The target was the thioesterase superfamily protein from Streptococcus ferus.

Target sequence: MILFSKPFKALPQHSARSQGSGGLDVLATPSLVAFMENVAYDFLEKQLDAGQTSVGVSLDLEHLAPTKIGRTIKVNLLEHSQEGRKNHFSLEAFDGDKRIGKALHTRVCVDHQRFLEQLN

Starting minibinder sequence: SLEKILDELKKELEKIEEKYRGKDDAEKAFEDLKKVFDKYLEKLKGYPKARAYLKINADINLESFKDGILDLEEFVEFMKDLINSLIEYYKKQQ

Predicted starting complex, target first:
């Protein structure tokens, strides 16, 4: 079952060339990471109480196929589980019917004011 | 039944797609889409998990339509896929 899904447009700023992560004008791996993290973040943020948020701990992506700039990417959240403040996610990304990525992602729920204060 | 309500929602989305096909009326289409989702969220009050699922996915994807990430045809297909996923989930629970 797809728990949550968002589309993302692969814009010129998301290319490997623009990101400095490669020499081609194709969707950069770090841009796909950002899209997939955003899906997990948005899903969790909509369920958290005021004053809470989540921070990313890890994201393990397999970038399975290249994508042209201008394409719309569909990112699906497939699984979500909770272990205390840790939240684990399984995601997939598609360009049309072609799977272009799969990822495991972990986020930690935090009090956002206390978290920011601890950076000082 | 839950499936009947969700099938009706899919048909209402198809009607909006047809109503605005080939027209440059995205703002009016957005308002019609919002009204349809509000109506079916009300009909789903007896199915709180299905209602929560529809609400979170409709809210974010209506923003995607408003922001031009999805055109109307893409939005309707995207939401129908999510609704079908929900229908299949509940069929497997029976």
């Amino acid at each position: 079952m797809i728990l949550f899904s968002k589309p993302f447009k692969a814009l010129p700023q998301h290319s490997a060339r623009s990101q400095g992560s490669g020499g081609l004008d194709v969707l950069a791996t770090p841009s796909l990471v950002a899209f997939m993290e955003n899906v997990a973040y948005d899903f969790l943020e909509k369920q958290l109480d005021a004053g809470q948020t989540s921070v990313g701990v890890s994201l393990d992506l397999e970038h399975l196929a290249p994508t042209k700039i201008g394409r719309t990417i569909k990112v699906n959240l497939l699984e979500h589980s909770q272990e205390g403040r840790k939240n684990h996610f399984s995601l997939e990304a598609f360009d049309g019917d072609k799977r272009i990525g799969k990822a495991l992602h972990t986020r930690v729920c935090v009090d956002h004011q206390r978290f920011l204060e601890q950076l000082n | 039944s839950l499936e009947k309500i969700l099938d009706e929602l899919k048909k209402e989305l198809e009607k909006i797609e047809e109503k605005y096909r080939g027209k440059d009326d995205a703002e009016k289409a957005f308002e019609d889409l919002k009204k349809v989702f509000d109506k079916y969220l009300e009909k789903l009050k007896g199915y709180p998990k299905a209602r929560a699922y529809l609400k979170i996915n409709a809210d974010i994807n209506l923003e995607s339509f408003k922001d031009g990430i999805l055109d109307l045809e893409e939005f309707v297909e995207f939401m129908k896929d999510l609704i079908n996923s929900l229908i299949e989930y509940y069929k497997k629970q029976q």

All structures and binding outcomes described here were predicted by computation, not measured.

## Variant 1: L70Q

Following L70Q, the target was predicted to be bound less well than by the starting design, which served as the first lead. Leu70, in a binder loop, had rested against target Pro7, whereas the glutamine variant could not be docked with confidence. A polar amide was probably a poor partner for the nonpolar proline ring.

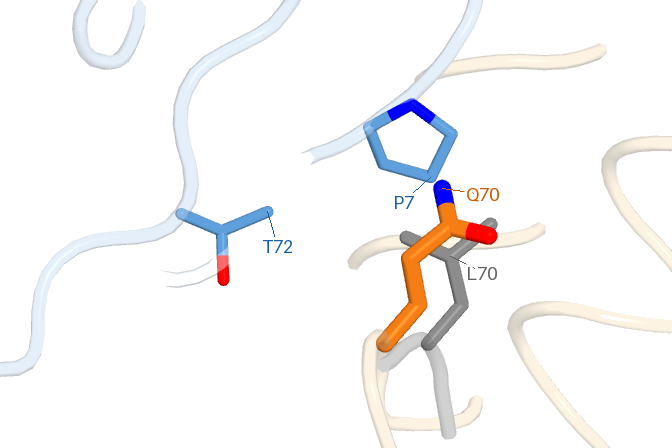
L70Q near target Pro7 and Thr72, with the old side chain in gray, the new one in orange and target residues in blue. Only one of the repeated predictions is pictured each time, with dashes for its possible hydrogen bonds; the text goes by what most predictions agree on, which may be fewer bonds.

## Variant 2: I69R/S85N/Y89E

I69R/S85N/Y89E rendered the binder far less potent in the predictions. In the current lead, loop residue Ile69 lay against target Pro7 and Phe8. On binder helix 4, Ser85 hydrogen-bonded to the backbone of target Ile2, and Tyr89 contacted target Met1. The variant had no reliable binding mode. Placing charges at two nonpolar contacts may have been costly, but the three mutations could not be separated.

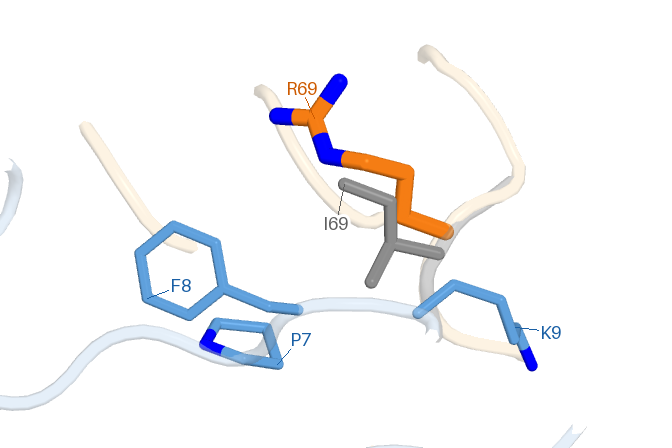
I69R near target Pro7, Phe8 and Lys9, with the variant superimposed on the earlier design's pose.

## Variant 3: L70D

Predicted binding after L70D was far weaker. The leucine that had met target Pro7 became a short, charged residue, and no convincing complex formed. Aspartate is harder to strip of water than glutamine, which may explain why it fared worse in this nonpolar contact.

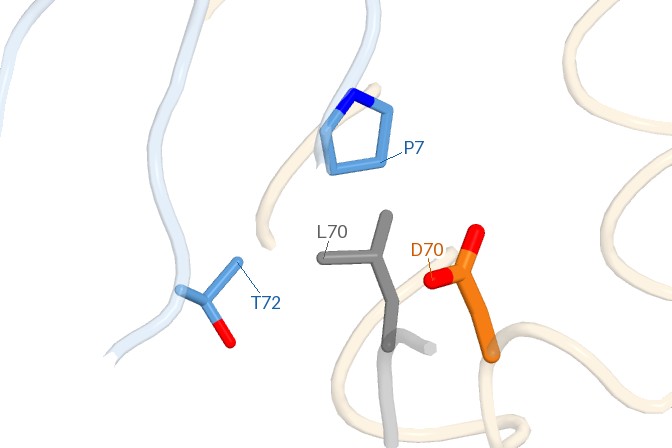
L70D near target Pro7 and Thr72.

## Variant 4: I56M

Following I56M, computed binding was essentially unaltered, and the mutation was not kept. At this site on binder helix 3, methionine reached the same target residues as isoleucine: Phe4, Phe43 and Lys46. The aromatic patch apparently accepted either hydrophobic shape. The hydrogen bond from binder Asn61 to the backbone of target Ser5 disappeared without an evident net cost.

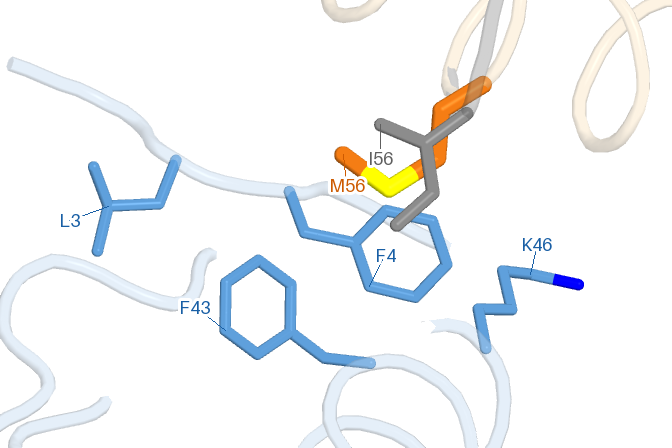
I56M among target Leu3, Phe4, Phe43 and Lys46.

## Variant 5: S64F

Put simply, S64F made the modelled binder stick far less tightly. Ser64, on binder helix 3, had sat against target Pro7, and with phenylalanine the placement of the binder became uncertain. Although an aromatic ring can stack on proline, a space occupied by serine probably had no room for one.

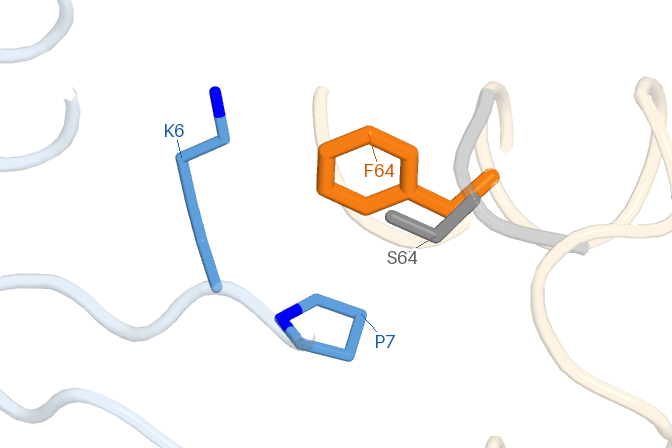
S64F near target Lys6 and Pro7.

## Variant 6: Y89A

The Y89A mutant was expected to bind about as avidly as the current lead, which stayed in place. Alanine still touched target Met1 from binder helix 4, suggesting that the tyrosine ring and hydroxyl added little.

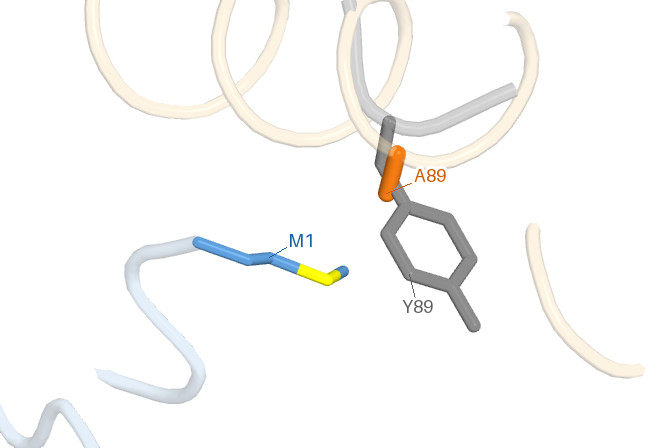
Y89A beside target Met1.

## Variant 7: I69W

Following I69W, the target was predicted to be bound far less well than by the current lead. Binder Ile69 had fitted against target Pro7 and Phe8, but tryptophan yielded no dependable pose. Hydrophobicity alone was evidently insufficient, and the broad indole may have been too large for this loop position.

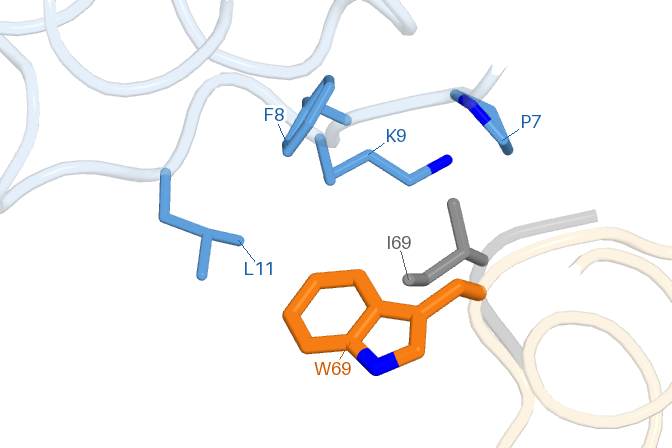
I69W near target Pro7, Phe8, Lys9 and Leu11, with the variant superimposed on the earlier design's pose.

## Variant 8: D81A

D81A rendered the binder less potent in the model. Asp81, on binder helix 4, had formed a salt bridge with target Lys74, while alanine made no lasting contact. Binder Phe78 also lost touch with target Pro7. The charge pair thus appeared to contribute, perhaps partly by holding this helix in position.

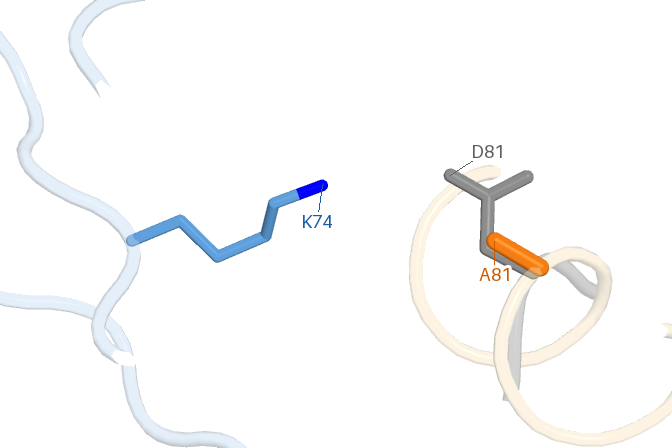
D81A opposite target Lys74.

## Variant 9: Y89L

Computed binding after Y89L was weaker. Binder Tyr89 had lain against target Met1, and the leucine variant could not be positioned reliably. Since alanine had been tolerated, loss of the ring was an unlikely cause, and the contacts did not explain the result.

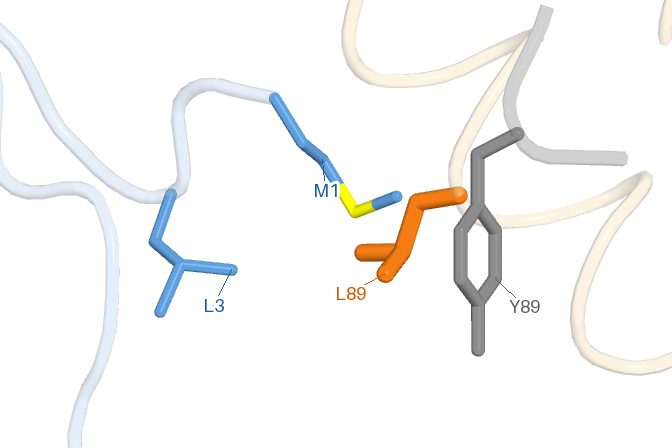
Y89L near target Met1 and Leu3.

## Variant 10: I56V/I69E/L70V

Following I56V/I69E/L70V, predicted binding was greatly reduced. Binder Ile56 had contacted target Phe4, Phe43 and Lys46, Ile69 had covered target Pro7 and Phe8, and Leu70 had also met that proline. The variant gave no credible complex. Shortening two hydrophobic side chains and replacing a third with an acid probably eroded the nonpolar interface, though no single mutation could be blamed.

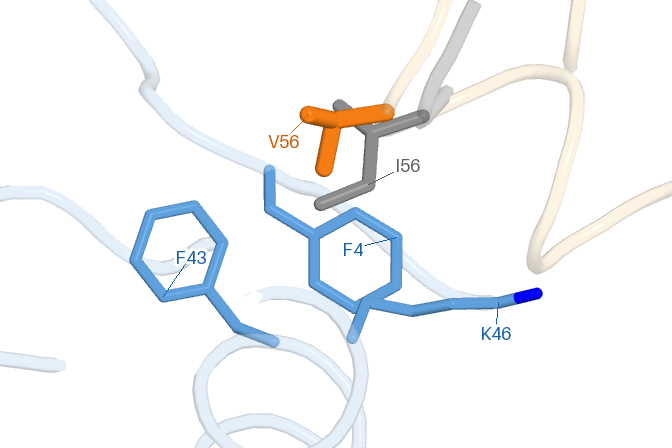
I56V among target Phe4, Phe43 and Lys46.

## Variant 11: I60V

Put simply, I60V made the modelled binder stick more tightly, and this variant became the current lead. Ile60, on binder helix 3, had touched target Phe4, Lys6 and Lys46. Valine kept the contacts with Phe4 and Lys6 but no longer reached Lys46. A gain despite a lost contact suggested that isoleucine had been somewhat too large for the site.

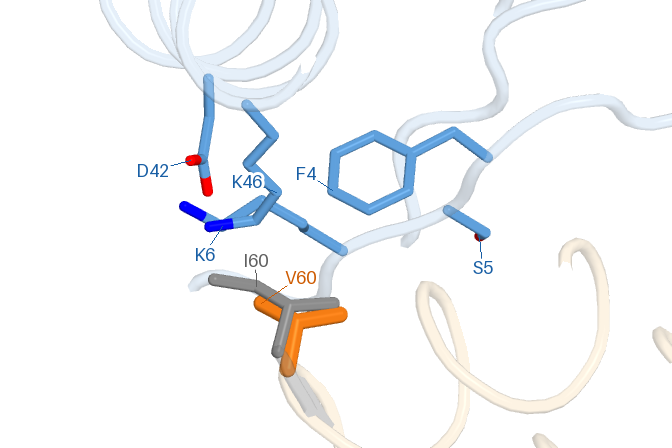
I60V among target Phe4, Ser5, Lys6, Asp42 and Lys46.

## Variant 12: S85M

The S85M mutant was expected to bind less avidly than the current lead. On binder helix 4, serine's hydrogen bond to the backbone of target Ile2 gave way to nonpolar contacts with target Met1 and Ile2. Binder Phe78 lost target Lys6 and Pro7, and the salt bridge from binder Asp81 to target Lys74 broke. The longer side chain may have nudged the helix away from its other partners.

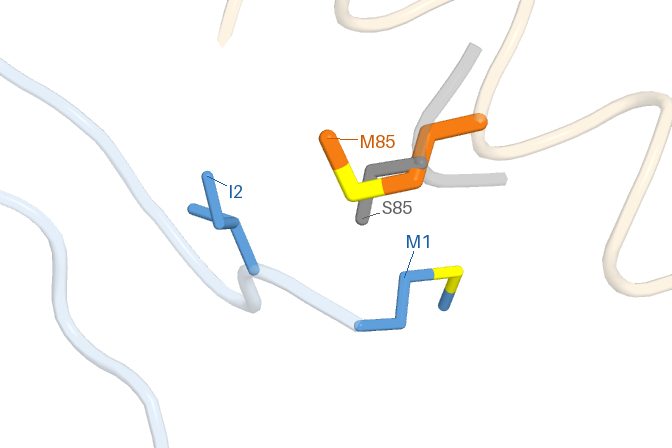
S85M beside target Met1 and Ile2.

## Variant 13: V60T

Following V60T, the target was predicted to be bound better than by the current lead, and the mutation was carried forward. Binder Thr60 touched target Phe4 and Lys6, just as valine had, so the contacts did not account for the gain. Threonine has nearly the shape of valine, and its hydroxyl may have better suited a site bordered by charged residues, although no new hydrogen bond was seen.

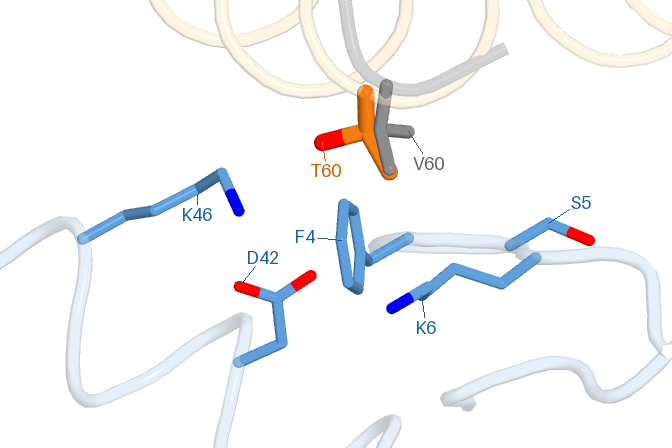
V60T among target Phe4, Ser5, Lys6, Asp42 and Lys46.

## Variant 14: N57I

N57I rendered the binder far less potent in the predictions. From binder helix 3, Asn57 had hydrogen-bonded to the backbone of target Leu3 and Ser5 and leaned on target Phe4. Isoleucine made no persistent contact, and binder Ile56 lost target Phe43 and Lys46. A new backbone hydrogen bond between binder Ile69 and target Lys9 did not compensate. The amide probably anchored the helix to the target strand, which a hydrocarbon side chain could not do.

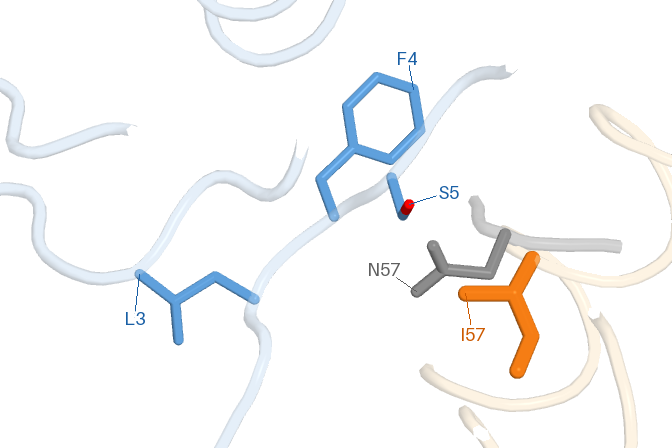
N57I alongside target Leu3, Phe4 and Ser5.

## Variant 15: G68W

Modelled binding after G68W was weaker. Gly68, in the binder loop, had only grazed target Lys9, and tryptophan found no stable partner on the target. Glycine permits backbone angles that other residues resist, so the mutation may have strained the loop that presents Ile69 and Leu70.

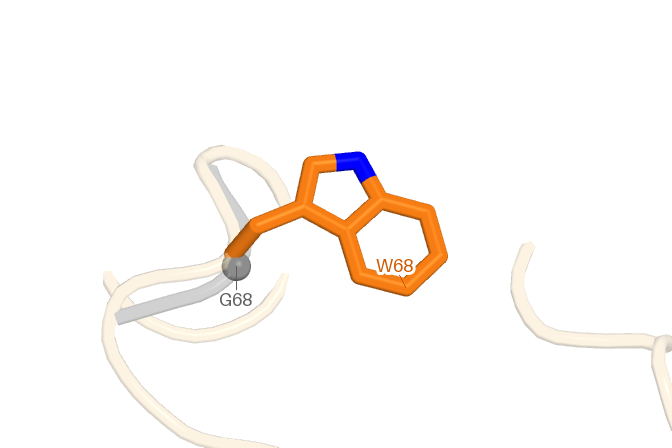
G68W, with no target residue close enough to be drawn.

## Variant 16: I56L/N61H/E73K

Following I56L/N61H/E73K, predicted binding was enhanced, and all three mutations entered the current lead. On binder helix 3, Leu56 preserved the contacts with target Phe4, Phe43 and Lys46. Asn61 had hydrogen-bonded to the backbone of target Ser5, whereas His61 lay against Ser5 and Pro7. Position 73, on binder helix 4, made no consistent target contact as either glutamate or lysine.

Elsewhere, binder Ile69 gained a backbone hydrogen bond to target Lys9, and binder Glu74 came to rest against target Thr72 and hydrogen-bonded to it. Binder Asn57 lost its bond to target Leu3, and binder Phe78 lost target Ser5 and Lys6. The binder seemed to have settled slightly differently along the strand, but the gain could not be assigned to one mutation.

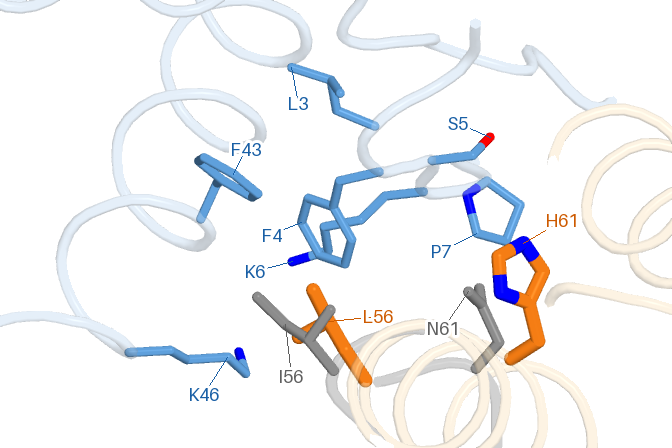
I56L and N61H among target Leu3, Phe4, Ser5, Lys6, Pro7, Phe43 and Lys46.

## Variant 17: S1G

Put simply, S1G left the modelled binder sticking about as tightly as before, and it was not adopted. Neither serine nor glycine engaged the target from the binder's N-terminus, consistent with the lack of effect.

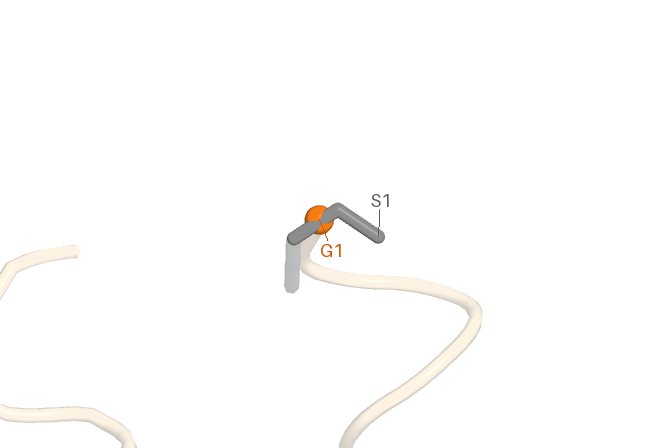
S1G, with no target residue close enough to be drawn.

## Variant 18: I69Y

The I69Y mutant was expected to bind less avidly than the current lead. Binder Ile69 had contacted target Pro7 and Phe8 while its backbone hydrogen-bonded to target Lys9. Tyrosine lost these interactions and merely leaned on Lys9. As with tryptophan, a large aromatic residue seemed unable to occupy the space that isoleucine filled.

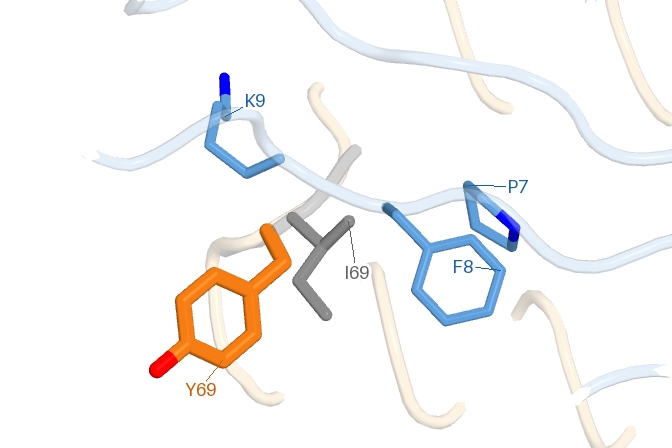
I69Y near target Pro7, Phe8 and Lys9.

## Final design and target preferences

The best design was variant 16, which carried I56L/I60T/N61H/E73K relative to the start. It was predicted to bind far better than the starting design, and its interface was modelled with confidence.

Final sequence: SLEKILDELKKELEKIEEKYRGKDDAEKAFEDLKKVFDKYLEKLKGYPKARAYLKLNADTHLESFKDGILDLKEFVEFMKDLINSLIEYYKKQQ

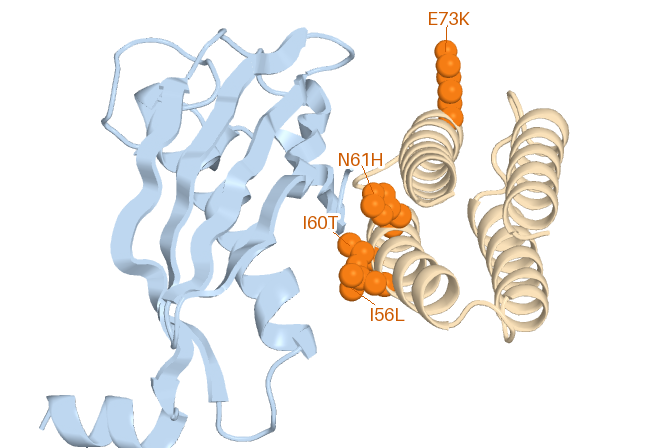
The final complex, with the target in pale blue, the binder in pale orange and the side chains that differ from the start as orange spheres.

The predictions favored a binder that followed the target's N-terminal stretch from Met1 to Lys9, combining backbone hydrogen bonds with closely fitted nonpolar contacts. On binder helix 3, they favored asparagine at 57 to bond with the strand backbone, and isoleucine, methionine or leucine at 56 against target Phe4, Phe43 and Lys46. Position 60 did best with a compact side chain, threonine ahead of valine and valine ahead of isoleucine. Target Pro7 was best surrounded by a small serine at binder position 64 and aliphatic Ile69 and Leu70, in a loop that retained Gly68. Binder His61 joined this cluster, although it was never tested alone.

On binder helix 4, the predictions favored an acid at 81 to pair with target Lys74 and a small hydrogen-bonding residue at 85 for the backbone of target Ile2. Binder Tyr53, Glu74, Phe78 and Leu82 also lined the final interface but were never varied. Position 89 accepted tyrosine or alanine, though leucine fared worse. The changes to avoid, by these predictions, were bulky aromatics at 64, 68 or 69, polar or charged residues at 70, removal of the charge at 81, and hydrophobic replacements for the backbone-binding residues at 57 and 85.